Side-chain swaps in a minibinder against an enterococcal SH3 domain-containing protein

The target is an SH3 domain-containing protein from Enterococcus, and the sequence used may represent just one domain.

Target sequence: NTVYYKKQNINTTATLNIRSTASTSGSIVGSLSQGSTVTATAVKNGTSVNGNNKWYYVSGKGWVSGAYLTKTATNASSSNSSANNSSSTKYHTIKS

Starting binder, 91 residues: QSLFEIFDDLDNFTPEQKRLFMLFMDTLDDYIEENPSDIPYKGDGEYELTPEVFQKAFEELIKKNPSISKSQKKLLARIISKIFDVKLKLN

Computed backbone of the complex, before any changes:
Amino acid sequence: NTVYYKKQNINTTATLNIRSTASTSGSIVGSLSQGSTVTATAVKNGTSVNGNNKWYYVSGKGWVSGAYLTKTATNASSSNSSANNSSSTKYHTIKS
Amino acid sequence: QSLFEIFDDLDNFTPEQKRLFMLFMDTLDDYIEENPSDIPYKGDGEYELTPEVFQKAFEELIKKNPSISKSQKKLLARIISKIFDVKLKLN
Repeated sequence: NTVYYKKQNINTTATLNIRSTASTSGSIVGSLSQGSTVTATAVKNGTSVNGNNKWYYVSGKGWVSGAYLTKTATNASSSNSSANNSSSTKYHTIKS
Repeated sequence: QSLFEIFDDLDNFTPEQKRLFMLFMDTLDDYIEENPSDIPYKGDGEYELTPEVFQKAFEELIKKNPSISKSQKKLLARIISKIFDVKLKLN
């Protein structure tokens, strides 16, 4: 499966295992508390969890299942480091 | 459930292996930000990571980190290849 690079904030809706691969068979290498906001940098298909086969690479940590998170807090202004405020994405400063 | 020994190492990452892999992800992130026109763009801030992109990021990591041993380079290449299903060349 293809890996896509995309920086985006994700918000956990449950305590979520961080795994070494995008698979429920991947070794648990950490965890995220429920209600955490973290930056994901990549997304790929992996083991389907609760009907969701997307896995998100959390910067500096590992893969988490998409089944227990929401992507980009669209209406939240907290930790929105001037990304996602409008159509522009600050994390992807193409010119620099 | 006796997995292939090298890939068993991926399932039981040592602190050193985790550090090297995370360093690779930081290097990949930098490479993409510095070379966006060389990477297929899918729109909405999303880039397709081709095997060539992984290879170039791996080479950049080696260049920036000359203290990494040859055995660590081999192990890291196998970890990247397993996680992302990509084949890397060792030079």

The site includes the target's strand residues V3 to K6, a surface bearing Y57 and W63, and loop serines S20 and S27. At the outset, binder strand 1 pairs with the target strand, while helices 2 and 4 reach Y57 and W63, respectively. All structures and binding outcomes here are predictions from modelled interfaces, not measurements. Each round applies its swaps to the running best binder and is judged against it.

Round 1. The swaps are L10F, in a loop grazing target S20 and S27, and F54Y, in helix 3 against target V3. Predicted affinity is lower, and the starting design stays. The variant cannot be placed reliably. A hydroxyl beside the nonpolar valine or extra bulk in the loop could be responsible.

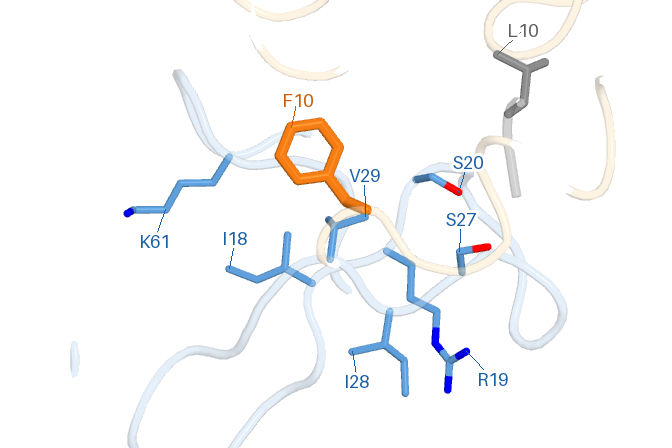
L10F overlaid on the earlier pose near target S20 and S27, with the old side chain gray, the new one orange and target residues blue. Throughout, dashed lines are the polar contacts of just the one model drawn; the description keeps to bonds found in a majority of the models.

Round 2. I32V shortens a helix 2 side chain resting on target Y5. Predicted affinity is essentially unchanged, and the swap is not kept. Valine still meets Y5, though the binder shifts, gaining contact with target Y4 and losing backbone hydrogen bonds to target S27 and K44. Either branched hydrophobic residue seems adequate here.

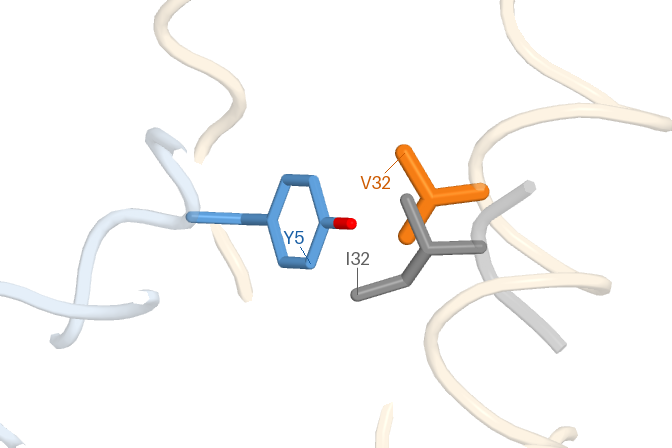
I32V beside target Y5.

Round 3. Two helix 2 residues change: K18S, where lysine brushes target V29, and M25V, where methionine lies against target Y57. The pair gives lower predicted affinity and is discarded. No dependable pose emerges. Valine has less reach than methionine and suits helices less well, but the shortened lysine may also matter.

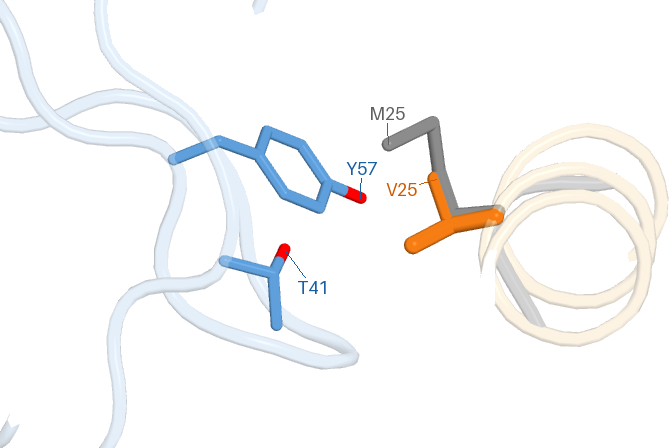
M25V overlaid on the earlier pose, with target T41 and Y57.

Round 4. D29P replaces a helix 2 aspartate that touches and hydrogen-bonds to target Y5 and forms a salt bridge with target K7. E46F replaces a loop glutamate lying against target Y4 and K6. Predicted affinity is higher, making this the running best. Proline keeps only the Y5 contact, while phenylalanine covers Y4 and K6 and reaches target V43. Elsewhere, binder F13 and I83 lose their links to target S20 and K44. Added nonpolar burial may outweigh the lost polar bonds, though neither swap can be credited alone.

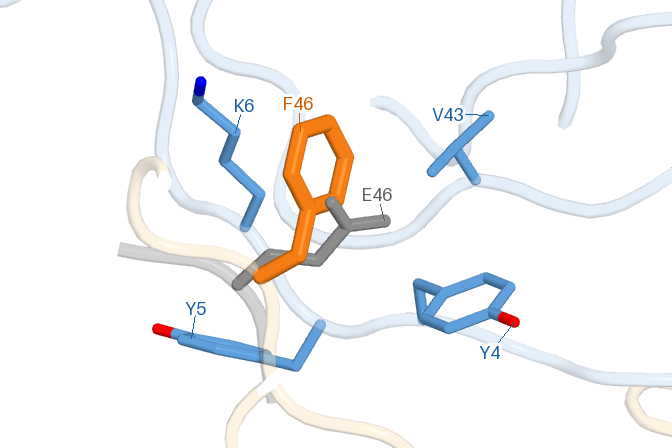
E46F among target Y4, Y5, K6 and V43.

Round 5. D11T alters a loop residue touching target S27, and Y47V alters a strand 1 residue that lies against target Y5 and pairs with its backbone. Predicted affinity is far lower, so neither is kept. The model finds no convincing placement. Valine suits strands but offers Y5 less surface than a ring does, and removing the aspartate could also contribute.

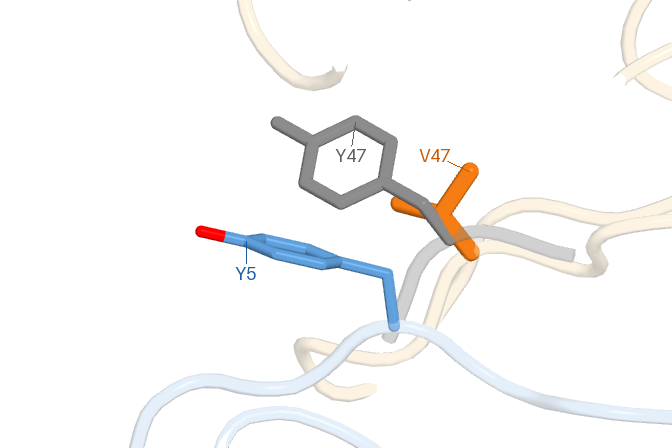
Y47V next to target Y5.

Round 6. M25A trims the methionine on target Y57, and F54Y again adds a hydroxyl near target V3. The variant is dropped, with far lower predicted affinity. Its pose is uncertain. Both positions have now been changed in two unfavorable pairs, which suggests, without isolating either, that their original hydrophobic side chains are useful.

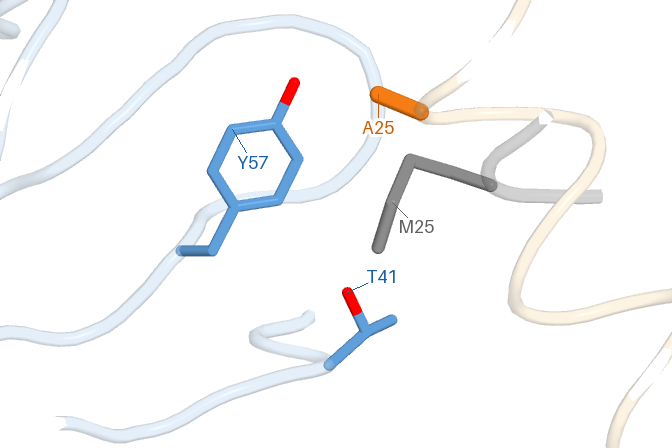
M25A with target T41 and Y57.

Round 7. P29D restores aspartate in place of the proline on target Y5, and F46I replaces the ring against target Y4, K6 and V43. Predicted affinity is far lower, and the running best stands. No trustworthy pose results. Since the starting design binds in the model with D29, isoleucine may be a poor substitute for the flat ring, although the two changes remain entangled.

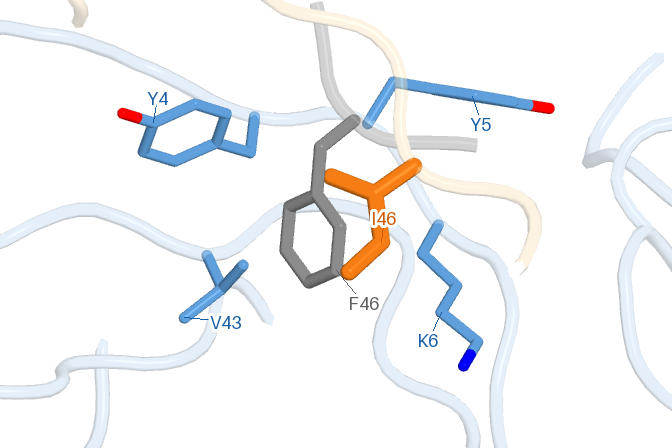
F46I among target Y4, Y5, K6 and V43.

Round 8. In helix 4, K82S changes a residue with no persistent target contact, and I83L changes one that only skims target K44. These swaps leave predicted affinity far lower and are set aside. The complex cannot be modelled with confidence, and such slight original contacts do not explain the loss.

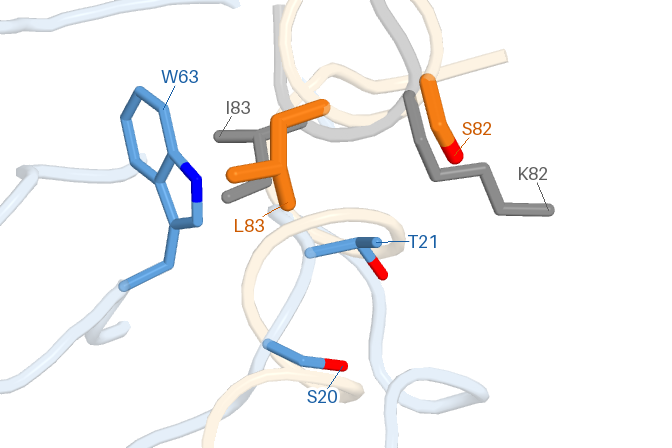
I83L and K82S overlaid on the earlier pose, with target S20, T21 and W63.

Round 9. F21H changes a helix 2 ring that by now only brushes target Y57. With this single swap predicted affinity is higher, and it joins the running best. Histidine hydrogen-bonds to target W63, while binder D11, M22 and M25 gain contacts with target S25, K61 and W63, respectively. A ring capable of hydrogen bonding probably helps seat the helix.

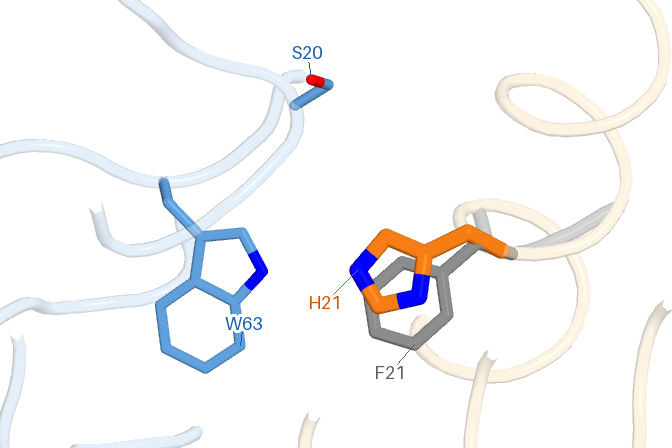
F21H near target S20 and W63, with the old binder laid onto the new pose.

Round 10. H21K replaces the histidine bonded to target W63, and E33S shortens a helix 2 glutamate marginally touching target K7. Predicted affinity is far lower, and both are rejected. Lysine only skims target Y57, G60 and K61, and serine makes no lasting contact. The binder shifts and loses the contacts gained in round 9, although its I83 now meets target Y57 and W63. A flexible cation seems unable to replace the histidine ring.

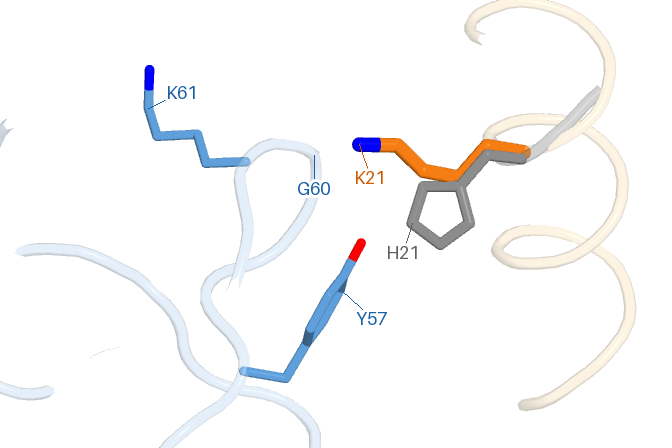
H21K near target Y57, G60 and K61, with the old binder laid onto the new pose.

Round 11. Two loop residues change: F13S, where phenylalanine touches target T21, and G45W, where glycine grazes target Y5 and K6. The result is far lower predicted affinity, so the running best is retained. Serine loses contact, while tryptophan reaches target T74, H92 and T93, hydrogen-bonding to H92. The pose moves and binder H21 trades target W63 for Y57. These new contacts outside the site apparently fail to compensate for the disturbance within it.

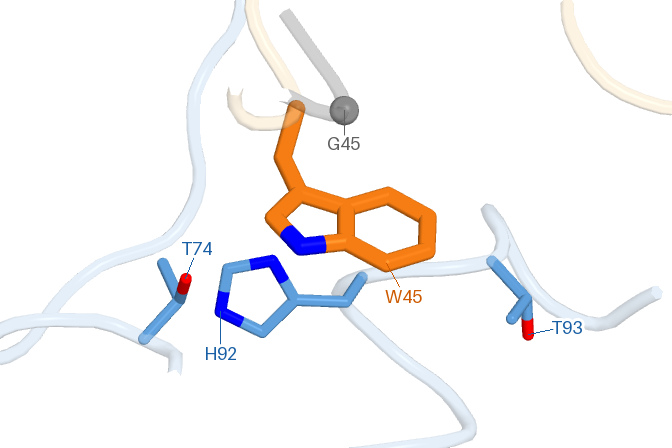
G45W with target T74, H92 and T93, with the old binder laid onto the new pose.

Round 12. D9N neutralizes a loop residue with no regular target contact, and F13L replaces the ring on target T21. Predicted affinity is higher, and both swaps carry forward. Asparagine remains off the interface and leucine still touches T21, so the contacts do not explain the gain. A better fit of leucine or the removal of a charge could contribute.

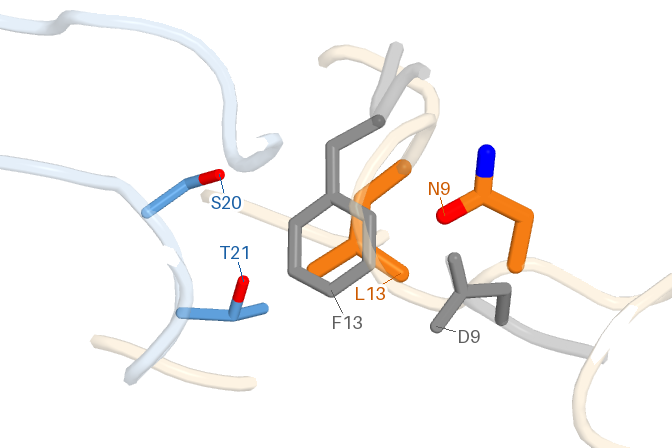
F13L and D9N, with target S20 and T21.

Round 13. G45K adds a side chain to the loop glycine near target Y5 and K6. F84N replaces the helix 4 ring contacting target V3, K44 and W63. Far lower predicted affinity rules out the pair. No reliable pose is found. Asparagine probably cannot fill the ring's largely nonpolar niche, and lysine could be repelled by K6 or strain the loop.

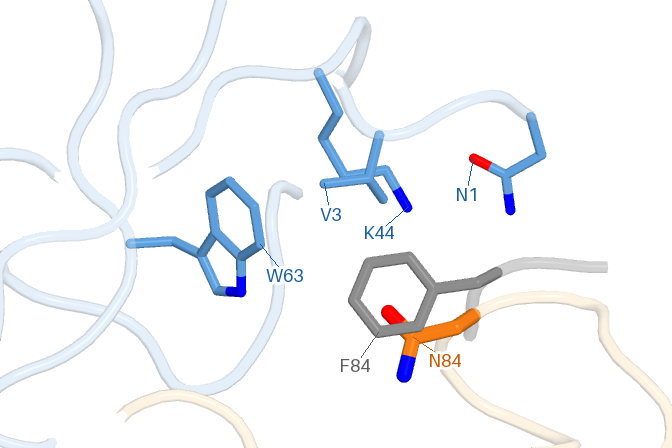
F84N among target N1, V3, K44 and W63.

Round 14. D11S changes the loop residue that touches target S25 and shares a backbone hydrogen bond with S27, while F46M replaces the ring over target Y4 and K6. Predicted affinity is far lower, and neither is adopted. Methionine keeps both partners, but serine disengages, the pose shifts, and binder H21 again leaves target W63 for Y57. Aspartate may help shape the loop that presents its backbone.

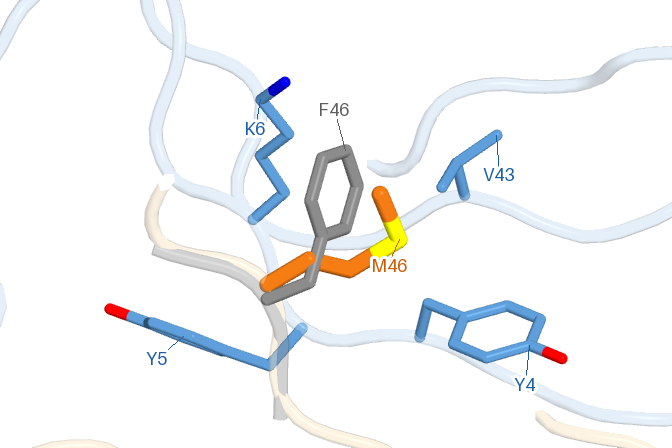
F46M among target Y4, Y5, K6 and V43.

Round 15. D44Y replaces a loop aspartate holding target K6 through a salt bridge and a backbone hydrogen bond. F84R replaces the ring against target V3, K44 and W63. This variant is abandoned because predicted affinity is far lower. Tyrosine keeps only the backbone bond, and arginine merely grazes target N1, T2 and V3. Losing the charge pair and the hydrophobic contact could each be costly.

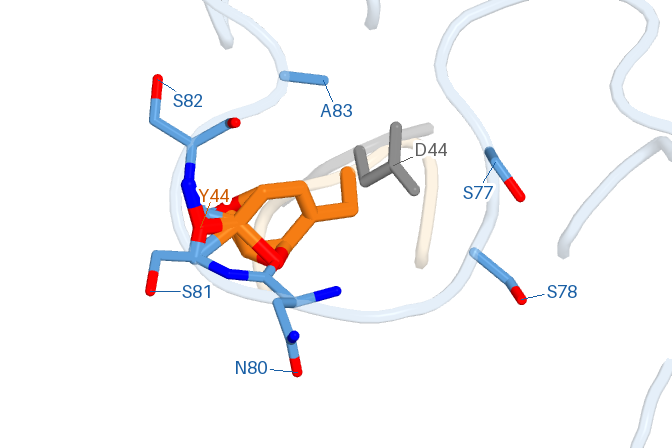
D44Y near target S77, S78 and N80 to A83, with the old binder laid onto the new pose.

Round 16. P29I alone changes the helix 2 proline on target Y5. Predicted affinity is far lower, so proline stays. Isoleucine keeps Y5 and adds target T41, but binder H21 and M25 lose target W63, and binder D26 loses its hydrogen bond to target Y57. The larger side chain, or the loss of proline's backbone constraint, probably unsettles the helix.

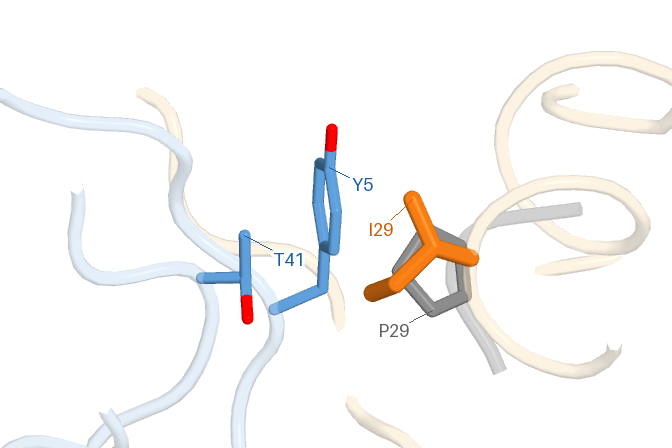
P29I with target Y5 and T41.

Round 17. K42I changes a loop lysine lightly touching target Y4. There is no appreciable change in predicted affinity, and the swap is not carried forward. Isoleucine sits more fully against Y4, suggesting that added contact at this position brings little benefit.

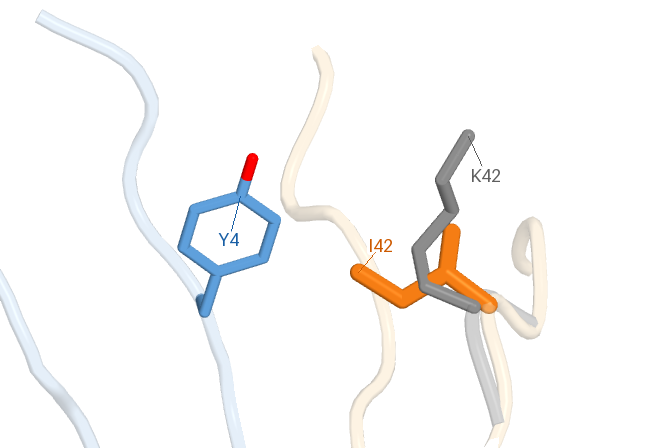
K42I beside target Y4.

Round 18. L28I changes a helix 2 residue without stable target contact, and Y47V again replaces the strand 1 tyrosine paired with target Y5. Predicted affinity is far lower, leaving the running best in place. Valine preserves the pairing and contact, and isoleucine grazes Y5, but binder D44 loses its salt bridge to target K6 and binder L49 loses target Y4. Together with round 5, this hints that the tyrosine supports neighboring contacts.

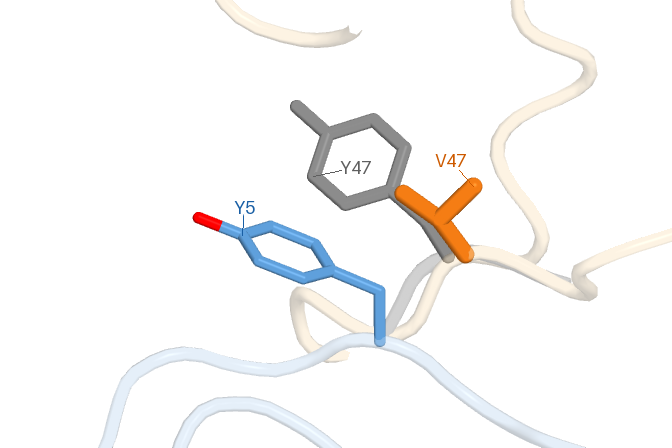
Y47V against target Y5.

Round 19. D11A trims the loop residue engaging target S25 and S27, and H21F returns phenylalanine in place of the histidine bonded to target W63. The combination has far lower predicted affinity and is not retained. Alanine only brushes S27, phenylalanine rests on target Y57, binder K18 loses target S20, and binder M22 loses target G60 and K61. The histidine's loss probably contributes, given round 9.

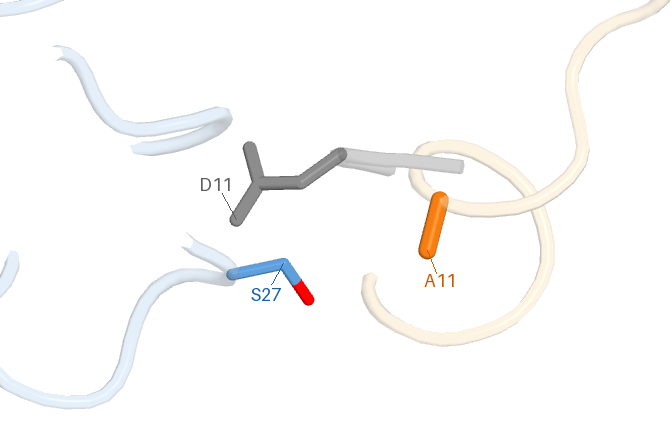
D11A near target S27, with the old binder laid onto the new pose.

The best design overall is that of round 12, carrying D9N, F13L, F21H, D29P and E46F. Its interface is confidently modelled, and its predicted affinity is far higher than at the start.

Final binder: QSLFEIFDNLDNLTPEQKRLHMLFMDTLPDYIEENPSDIPYKGDGFYELTPEVFQKAFEELIKKNPSISKSQKKLLARIISKIFDVKLKLN

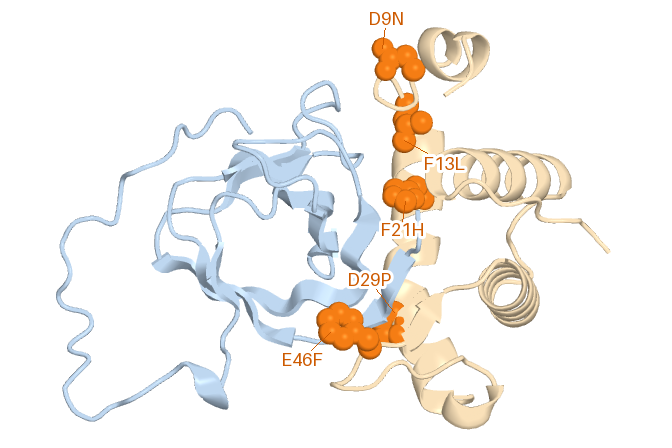
The final complex, with the target pale blue, the binder pale orange and side chains differing from the start as orange spheres.

The predictions favor a binder that pairs Y47 and L49 with the target backbone at Y5 and V3, and flanks this pairing with hydrophobic side chains. These are F46 over target Y4 and K6, F54 on target V3, and F84 against target V3, K44 and W63. Binder D44 supplies a negative charge for target K6.

Along binder helix 2, single swaps give the clearest guidance: histidine is preferred to phenylalanine at 21, where it bonds to target W63, and proline to isoleucine at 29, against target Y5. Isoleucine or valine serves at 32. Binder M22, M25 and D26 cover target Y57, G60, K61 and W63, while K18, D11 and L13 engage the target's S20 to S27 loop.

The predictions argue against shortening binder M25 or Y47, replacing D11 or F46, making positions 54 or 84 more polar, and enlarging G45, although these cautions all rest on paired swaps. Extra contacts appear to be worth little when they come at the expense of helix 2's hold on target W63.